Shaping a minibinder against a carboxymuconolactone decarboxylase-like protein

Our starting design is a minibinder of 64 residues, folded into three helices and resting against a largely helical surface of its target, a bacterial carboxymuconolactone decarboxylase-like domain-containing protein. The structures and the effects of each mutation are inferred from computer predictions of the interface, not measured.

The target sequence: MLRWIARRRLAAFERAFGYDTAYMREMLDASWTGFMRFAAVAKMAQHREGVPLDAWYAAKLSATVAEDCGPCTQLVVKMAEADGVSATVLRGILEGDDRAMGPDAALAQRFTRATLAHHLEAATLRAQIIARWGERGVVSLALVIAASRVFPTVKYALGHGKTCSRIRIGNIETRPALAPVAV

The starting binder: RRRKLRAILEYLRDQGFDEIEDEEDAEEFIRVGKRLSDMFRHGFDPPLDVALEFALDYLEEEDD

Predicted starting complex, target first:
């Protein structure tokens, strides 16, 4: 009974984004409770408060790229396009071009990478995030960084992983320049 | 609340959601549908989304 609602939503999501949800359907079939807890993480992954859209998507996209999931990265790009992030900013984020992405996005990307690598620079970058966007902004970035890693991690654990290669922004393709972060 | 759920059930069945057979199904449709709409972003299944929005709005009008 309940699974038909989820299957209908997954099919619609697949059509809208061109994103293969096979791993989500396998999860749904194996564990209703597990699937519903997984769905709650998606809400966490959408939390933006006090942070400019470009910076928030820089964190979201960079965290996804760090997990080396091509389809996940493509999905985040499509979400960002739908929310109005420019092709120039998105290309800058994927290619590591600070001038293209702008200073807010560049700060958020550096913060994301330093956080995931447990680099000492993270503390300095956190202070800069707080200075620009307050405590709410750093919480928002922390949540989106963590939640964005859940989807590729679960996908790989369930045997559906695909590495990142070519990413489409509008009608142009690019390849992420930043290497996945080693864990 | 039970009376509102019966009205929602009748509405959902009139819209062609034959999988929803009783008030418990209608209540689960609302709870599950709301939670899933956050995951998959709204607007991807208009008949489902419209039905869910109606049901949520109808339940929340308790003090009218």
């Amino acid at each position: 009974m309940l699974r038909w609602i989820a299957r209908r939503r997954l099919a619609a999501f697949e059509r809208a984004f061109g994103y293969d949800t096979a791993y989500m359907r396998e999860m749904l079939d194996a564990s209703w409770t597990g699937f519903m807890r997984f769905a709650a993480v998606a809400k966490m992954a959408q939390h933006r408060e006090g942070v400019p859209l470009d910076a928030w998507y820089a964190a979201k996209l960079s965290a996804t790229v760090a997990e080396d999931c091509g389809p996940c990265t493509q999905l985040v790009v499509k979400m960002a396009e739908a929310d109005g992030v420019s092709a120039t900013v998105l290309r800058g984020i994927l290619e590591g071009d600070d001038r293209a992405m702008g200073p807010d996005a560049a700060l958020a990307q550096r913060f994301t990478r330093a956080t995931l690598a447990h680099h000492l620079e993270a503390a300095t970058l956190r202070a800069q995030i707080i200075a620009r966007w307050g405590e709410r902004g750093v919480v928002s970035l922390a949540l989106v960084i963590a939640a964005s890693r859940v989807f590729p991690t679960v996908k790989y654990a369930l045997g559906h992983g695909k590495t990142c290669s070519r990413i489409r922004i509008g009608n142009i393709e690019t390849r992420p320049a930043l290497a996945p972060v080693a864990v | 609340r039970r009376r509102k759920l019966r009205a929602i059930l009748e509405y959902l069945r009139d819209q062609g959601f034959d999988e929803i057979e009783d008030e418990e199904d209608a209540e689960e449709f609302i709870r599950v549908g709301k939670r899933l709409s956050d995951m998959f972003r709204h607007g991807f299944d208009p008949p489902l989304d419209v039905a869910l929005e109606f049901a949520l709005d109808y339940l929340e009008e308790e003090d009218d």

The binder's second helix supplies a hydrophobic face of Phe29, Val32, Leu36, Met39 and Phe40, which meets target residues including Ile5, Phe13, Trp32 and Phe38. The loop before this helix lies against the target's Trp4. Beyond it, binder Asp45 and Asp49 form salt bridges with target Arg8 and Arg9, respectively. This design is the current lead, and each candidate is built from and compared with whichever design holds that place.

How would you describe the impact of Glu19Pro/Ser37Ala on binding? Strongly negative, the prediction says. In the current lead, loop residue Glu19 rests on target Trp4, while Ser37 in the second helix only brushes target Arg9. The candidate cannot be placed reliably on the target. Proline may restrict the loop unfavorably, but we cannot separate its effect from the alanine's.

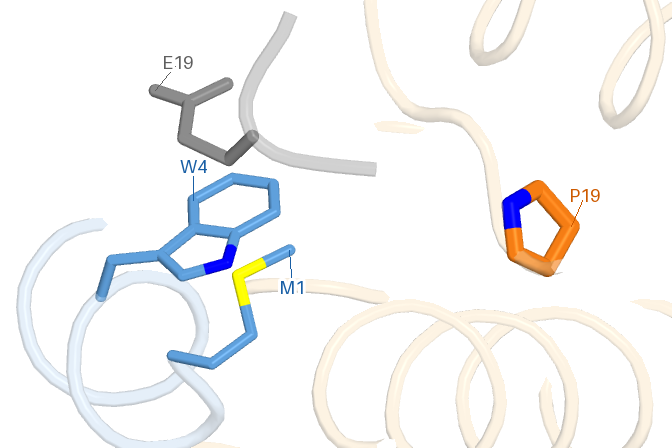
Glu19Pro is laid onto the earlier pose near target Met1 and Trp4, with the old side chain gray, the new one orange and target residues blue. Dashes in these pictures mark polar contacts in a single prediction; the text goes by what most predictions agree on, which may be fewer bonds.

Were the binder to carry Pro47Glu, how would it fare? Likely on par with the current lead. Pro47, in the third helix, grazes target Arg8, and glutamate turns this into a salt bridge. Meanwhile binder Asp45 gains contact with target Ala12, and binder Leu36 loses target Phe35. An extra charge pair need not bring a net benefit, and the mutation is not kept.

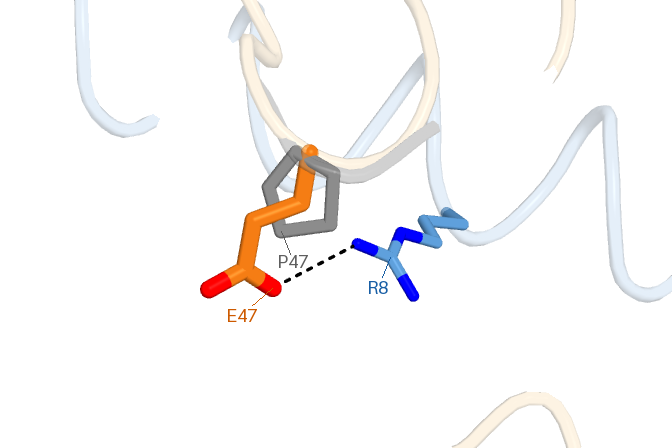
Pro47Glu is shown beside target Arg8.

Would swapping the current lead for Phe29Val/Leu36Val improve our hit? No, a large setback is predicted. Both positions lie in the second helix, where Phe29 covers target Trp4 and Ile5, and Leu36 meets target Ile5, Ala6 and Phe35. No dependable arrangement emerges afterward. Valine is smaller and less suited to helices, so it may underfill this face, though either mutation could be responsible.

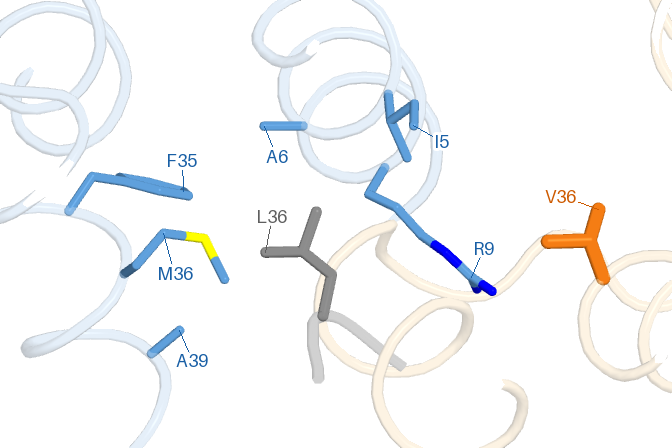
Leu36Val is overlaid on the earlier pose among target Ile5, Ala6, Arg9, Phe35, Met36 and Ala39.

With Ile20Pro/Glu28Ala/Phe44Glu/Leu48Phe, does the binder become less sticky? Yes, it is predicted to be far less sticky. Beforehand, loop residue Ile20 touches target Trp4, and loop residue Phe44 covers the patch around target Phe13. From the helices, Glu28 meets target Leu2 and Leu48 meets target Arg8. With all these changed and the resulting placement uncertain, we cannot single out a culprit.

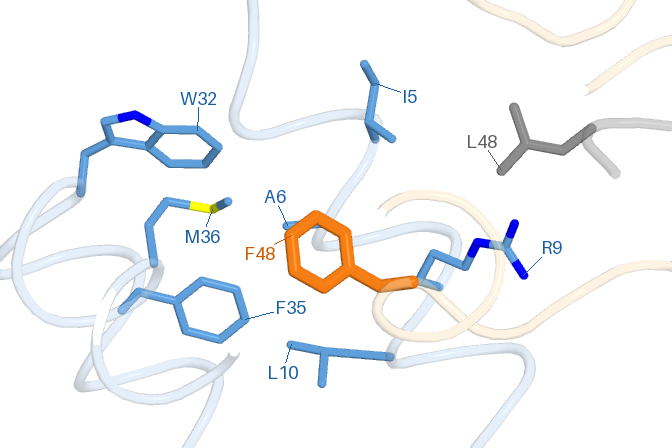
Leu48Phe is overlaid on the earlier pose, with target Ile5, Arg9, Trp32 and Phe35 among the residues drawn.

True or false: Glu19Lys/Val32Leu changes binding very little. False; predicted binding deteriorates sharply. Glu19 lies against target Trp4, and Val32, in the second helix, fits against target Ile5 and Trp32. The reversed charge or the bulkier leucine might disturb that fit, but the candidate's position is too doubtful to tell us.

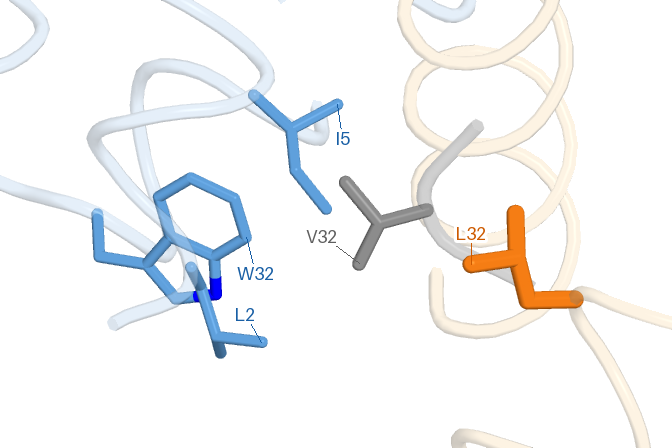
Val32Leu is superimposed on the earlier pose beside target Leu2, Ile5 and Trp32.

What is the expected affinity change for Arg41Glu? A large decrease. Arg41, in the loop after the second helix, only skims target Arg9, Gln46 and Asp83, yet with glutamate there the binder finds no convincing seat. Repulsion from target Asp83 is a plausible reason. Light contact does not mean a position is free to change.

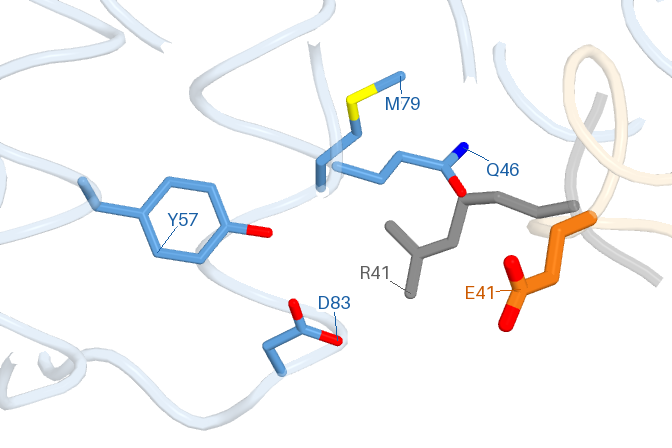
Arg41Glu is shown with target Gln46, Tyr57, Met79 and Asp83.

What impact on binding would you expect from Arg35Glu/Phe44Glu? Negligible, according to the prediction. In the second helix, Arg35 hydrogen bonds to the backbone of target Met36; Glu35 gives up that bond, stays against Met36 and forms a salt bridge with target Lys43. Binder Asp38 loses its own bridge to that lysine, and Glu44 retains just a glancing contact with target Ala12. Gains and losses may cancel, or Phe44 may matter less than its broad contact suggests. The current lead stays.

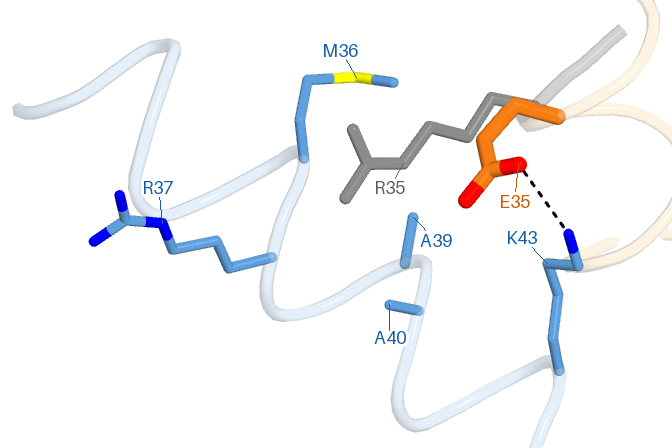
Arg35Glu is shown with target Met36, Arg37, Ala39, Ala40 and Lys43.

How would a binder carrying Leu36Phe fare? Likely worse than the current lead. Leucine nestles among target Ile5, Ala6 and Phe35, whereas the phenylalanine candidate has no trustworthy placement. Both side chains are hydrophobic, so the trouble is probably shape: a rigid ring may not fit where leucine does.

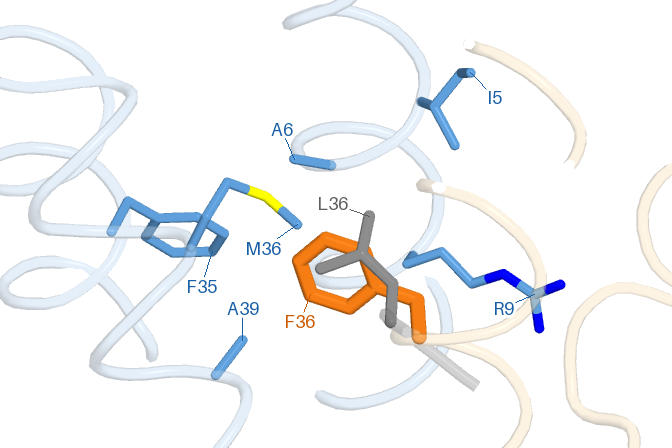
Leu36Phe is shown among target Ile5, Ala6, Arg9, Phe35, Met36 and Ala39.

Would Glu28Ala by itself improve our hit? No, it is a predicted setback. Glu28 reaches from the second helix to target Leu2, and with alanine the complex becomes uncertain. A charged side chain also has carbons that can lean on a hydrophobic neighbor, and alanine may be too short for that job.

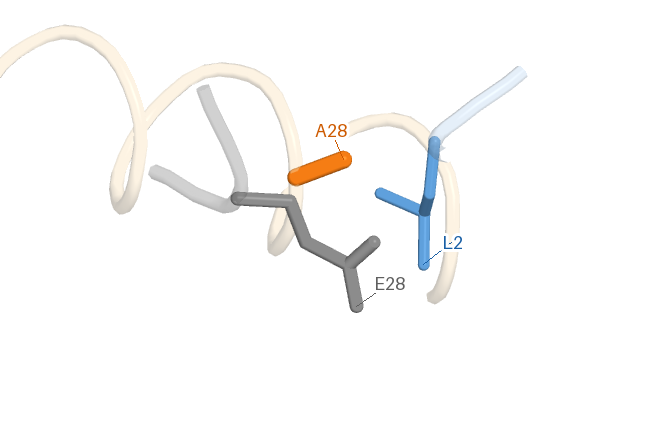
Glu28Ala is laid onto the earlier pose next to target Leu2.

Does Asp45Val make the binder less sticky? Yes, much less, as modelled. Loop residue Asp45 both lies against target Arg8 and pairs with its positive charge. Valine cannot supply that salt bridge, which may explain why no clear bound arrangement appears.

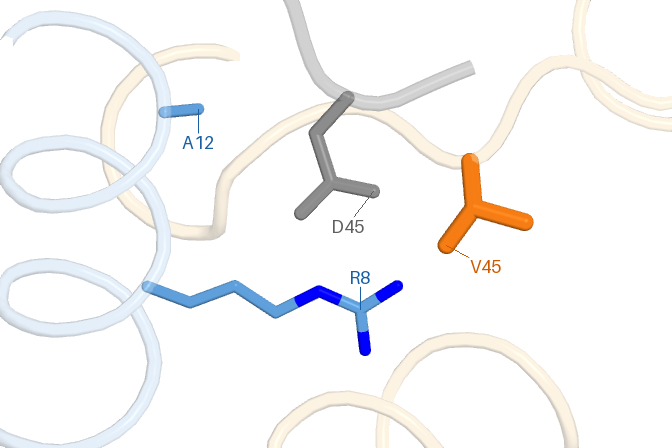
Asp45Val is overlaid on the earlier pose near target Arg8 and Ala12.

True or false: Asp49Trp leaves binding much as it is. False; computed binding deteriorates. From the third helix, Asp49 forms a salt bridge with target Arg9. Tryptophan can stack against arginine in principle, but this candidate yields no reliable geometry to support that. The negative charge seems to be the useful feature.

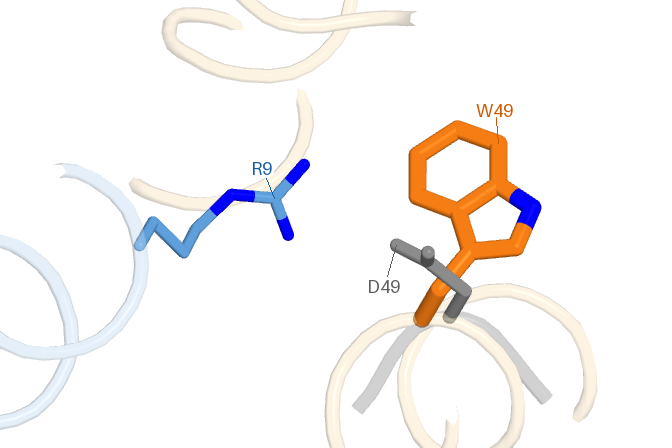
Asp49Trp is shown beside target Arg9.

What affinity change should we expect for Gly33Asn/His42Gly? A predicted increase. Gly33, in the second helix, hardly reaches target Ile5, while asparagine rests against it and hydrogen bonds to target Arg9. In the loop, position 42 trades a faint contact with target Arg9 for faint ones with target Ala16 and Phe17, and binder Arg41 gains a hydrogen bond to target Tyr57. The asparagine's bond and a more flexible loop could each help. Both mutations enter the current lead.

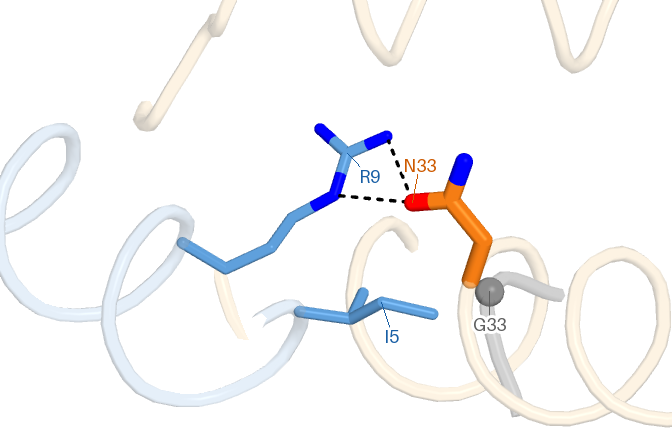
Gly33Asn is shown with target Ile5 and Arg9.

How would you describe the impact of Gly43Ala? Positive, by prediction. This loop glycine only grazes target Arg9, Ala12 and Phe13, whereas alanine settles onto Ala12 and Phe13. Its methyl group appears to fill a small hydrophobic gap, outweighing the loss of the bond between binder Arg41 and target Tyr57. We carry it forward.

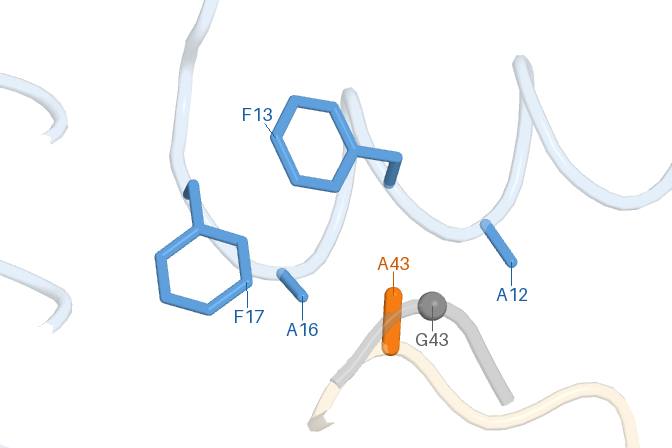
Gly43Ala is shown with target Ala12, Phe13, Ala16 and Phe17.

Were we to add Asp14Glu/Asp18Pro/Arg35Glu/Leu48Met, how would the binder fare? Likely far better than the current lead. Loop residue Asp18 has no lasting contact, but Pro18 lies against target Trp4 and makes a backbone hydrogen bond to it. In the third helix, Met48 keeps leucine's contacts with target Trp4, Arg8 and Arg9 and adds Ile5, which binder Asn33 and Leu36 relinquish. Position 35 stays on target Met36, and position 14, in the first helix, remains uninvolved. Better coverage of target Trp4 and methionine's flexible reach are attractive explanations, but neither is isolated. All four mutations join the current lead.

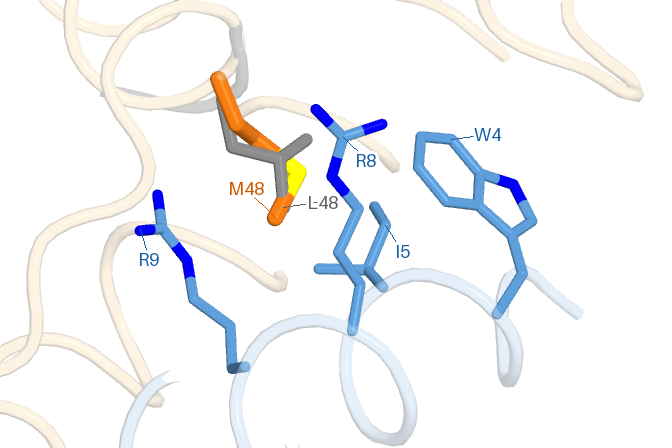
Leu48Met is shown among target Trp4, Ile5, Arg8 and Arg9.

Would moving to Gln15Ile/Ile20Pro improve our hit? No, the prediction is a severe setback. Gln15, in the first helix, has no regular partner on the target, and Ile20 now only brushes target Leu2 and Trp4. Such slight contacts do not explain why the placement becomes unreliable. Proline at 20 may distort the loop; both candidates containing it fare badly, though neither tests it alone.

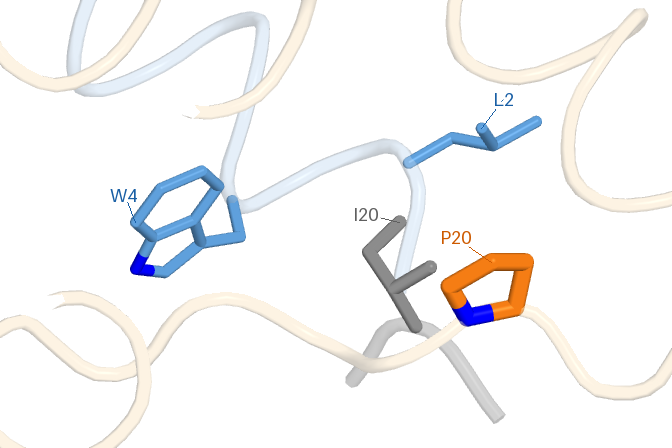
Ile20Pro is shown near target Leu2 and Trp4.

If we make Glu28Ala in the current lead as it now stands, does the binder become less sticky? Yes, it is expected to be far less sticky. Glutamate's contact with target Leu2 dwindles to a light touch on Leu2 and Ile5. Binder Val32 picks up target Leu2, but binder Pro18 loses its hold on target Trp4, and binder Arg41 its hydrogen bond to target Gln46. Since alanine hurts in both backgrounds, Glu28 may help set the position of the wider interface.

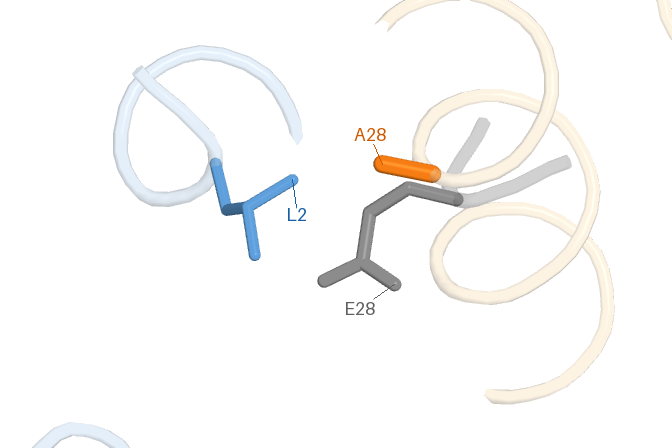
Glu28Ala is shown next to target Leu2.

True or false: Arg31Lys/Met39Tyr/Arg41Asn/Phe44Leu changes binding very little. False; modelled binding deteriorates greatly. Met39, in the second helix, reaches target Met24, Phe38 and Ala39. Tyrosine instead lies along target Ala39, Ala40 and Lys43, with a backbone hydrogen bond to Gln46. Asn41 forfeits arginine's hydrogen bond to target Gln46 and its salt bridge with Asp83. Helix position 31 still has no steady contact, and loop position 44 remains marginal. The losses at 39 and 41 are therefore the likeliest causes, though we cannot divide the blame.

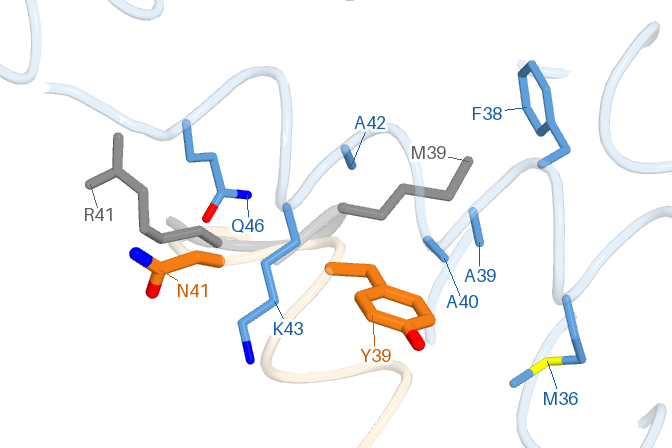
Met39Tyr and Arg41Asn are shown with target residues including Phe38, Ala39, Ala40, Lys43 and Gln46.

The best design overall carries Asp14Glu/Asp18Pro/Gly33Asn/Arg35Glu/His42Gly/Gly43Ala/Leu48Met. It is predicted to bind far better than the starting design, and its interface is modelled with confidence.

Its sequence: RRRKLRAILEYLREQGFPEIEDEEDAEEFIRVNKELSDMFRGAFDPPMDVALEFALDYLEEEDD

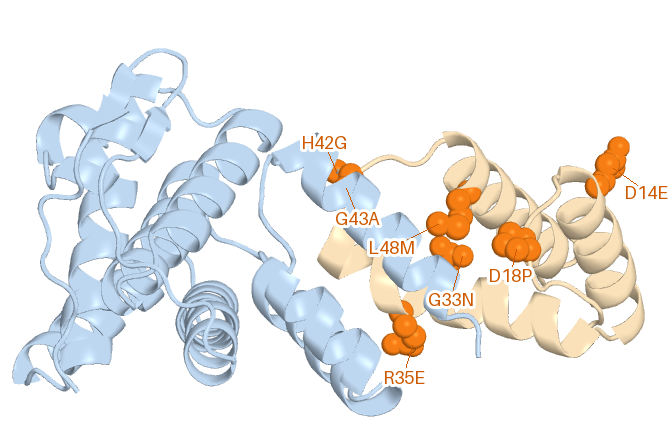
The whole final complex has the target in pale blue and the binder in pale orange, with side chains that differ from the start as orange spheres.

So what does this target want from a binder? The predictions favor a closely fitted hydrophobic face on the second helix, made of Phe29, Val32, Leu36, Met39 and Phe40, with a long side chain such as Glu28 reaching target Leu2. They favor surrounding target Trp4, here with help from Phe17, Pro18, Glu19 and Met48, and placing a small alanine at 43 against target Ala12 and Phe13. Around this core they favor matched polar groups: acids at 45 and 49 for target Arg8 and Arg9, arginine at 41 for target Gln46 and Asp83, and asparagine at 33 for target Arg9. Remember that the support for Pro18, Asn33 and Met48 comes from combined mutations.

The predictions argue against shortening binder Glu28 to alanine, putting phenylalanine at 36, reversing the charge at 41, or replacing the acids at 45 and 49 with hydrophobic residues. More tentatively, since these changes come in groups, they discourage proline at 19 or 20, valines at 29 and 36, and tyrosine at 39.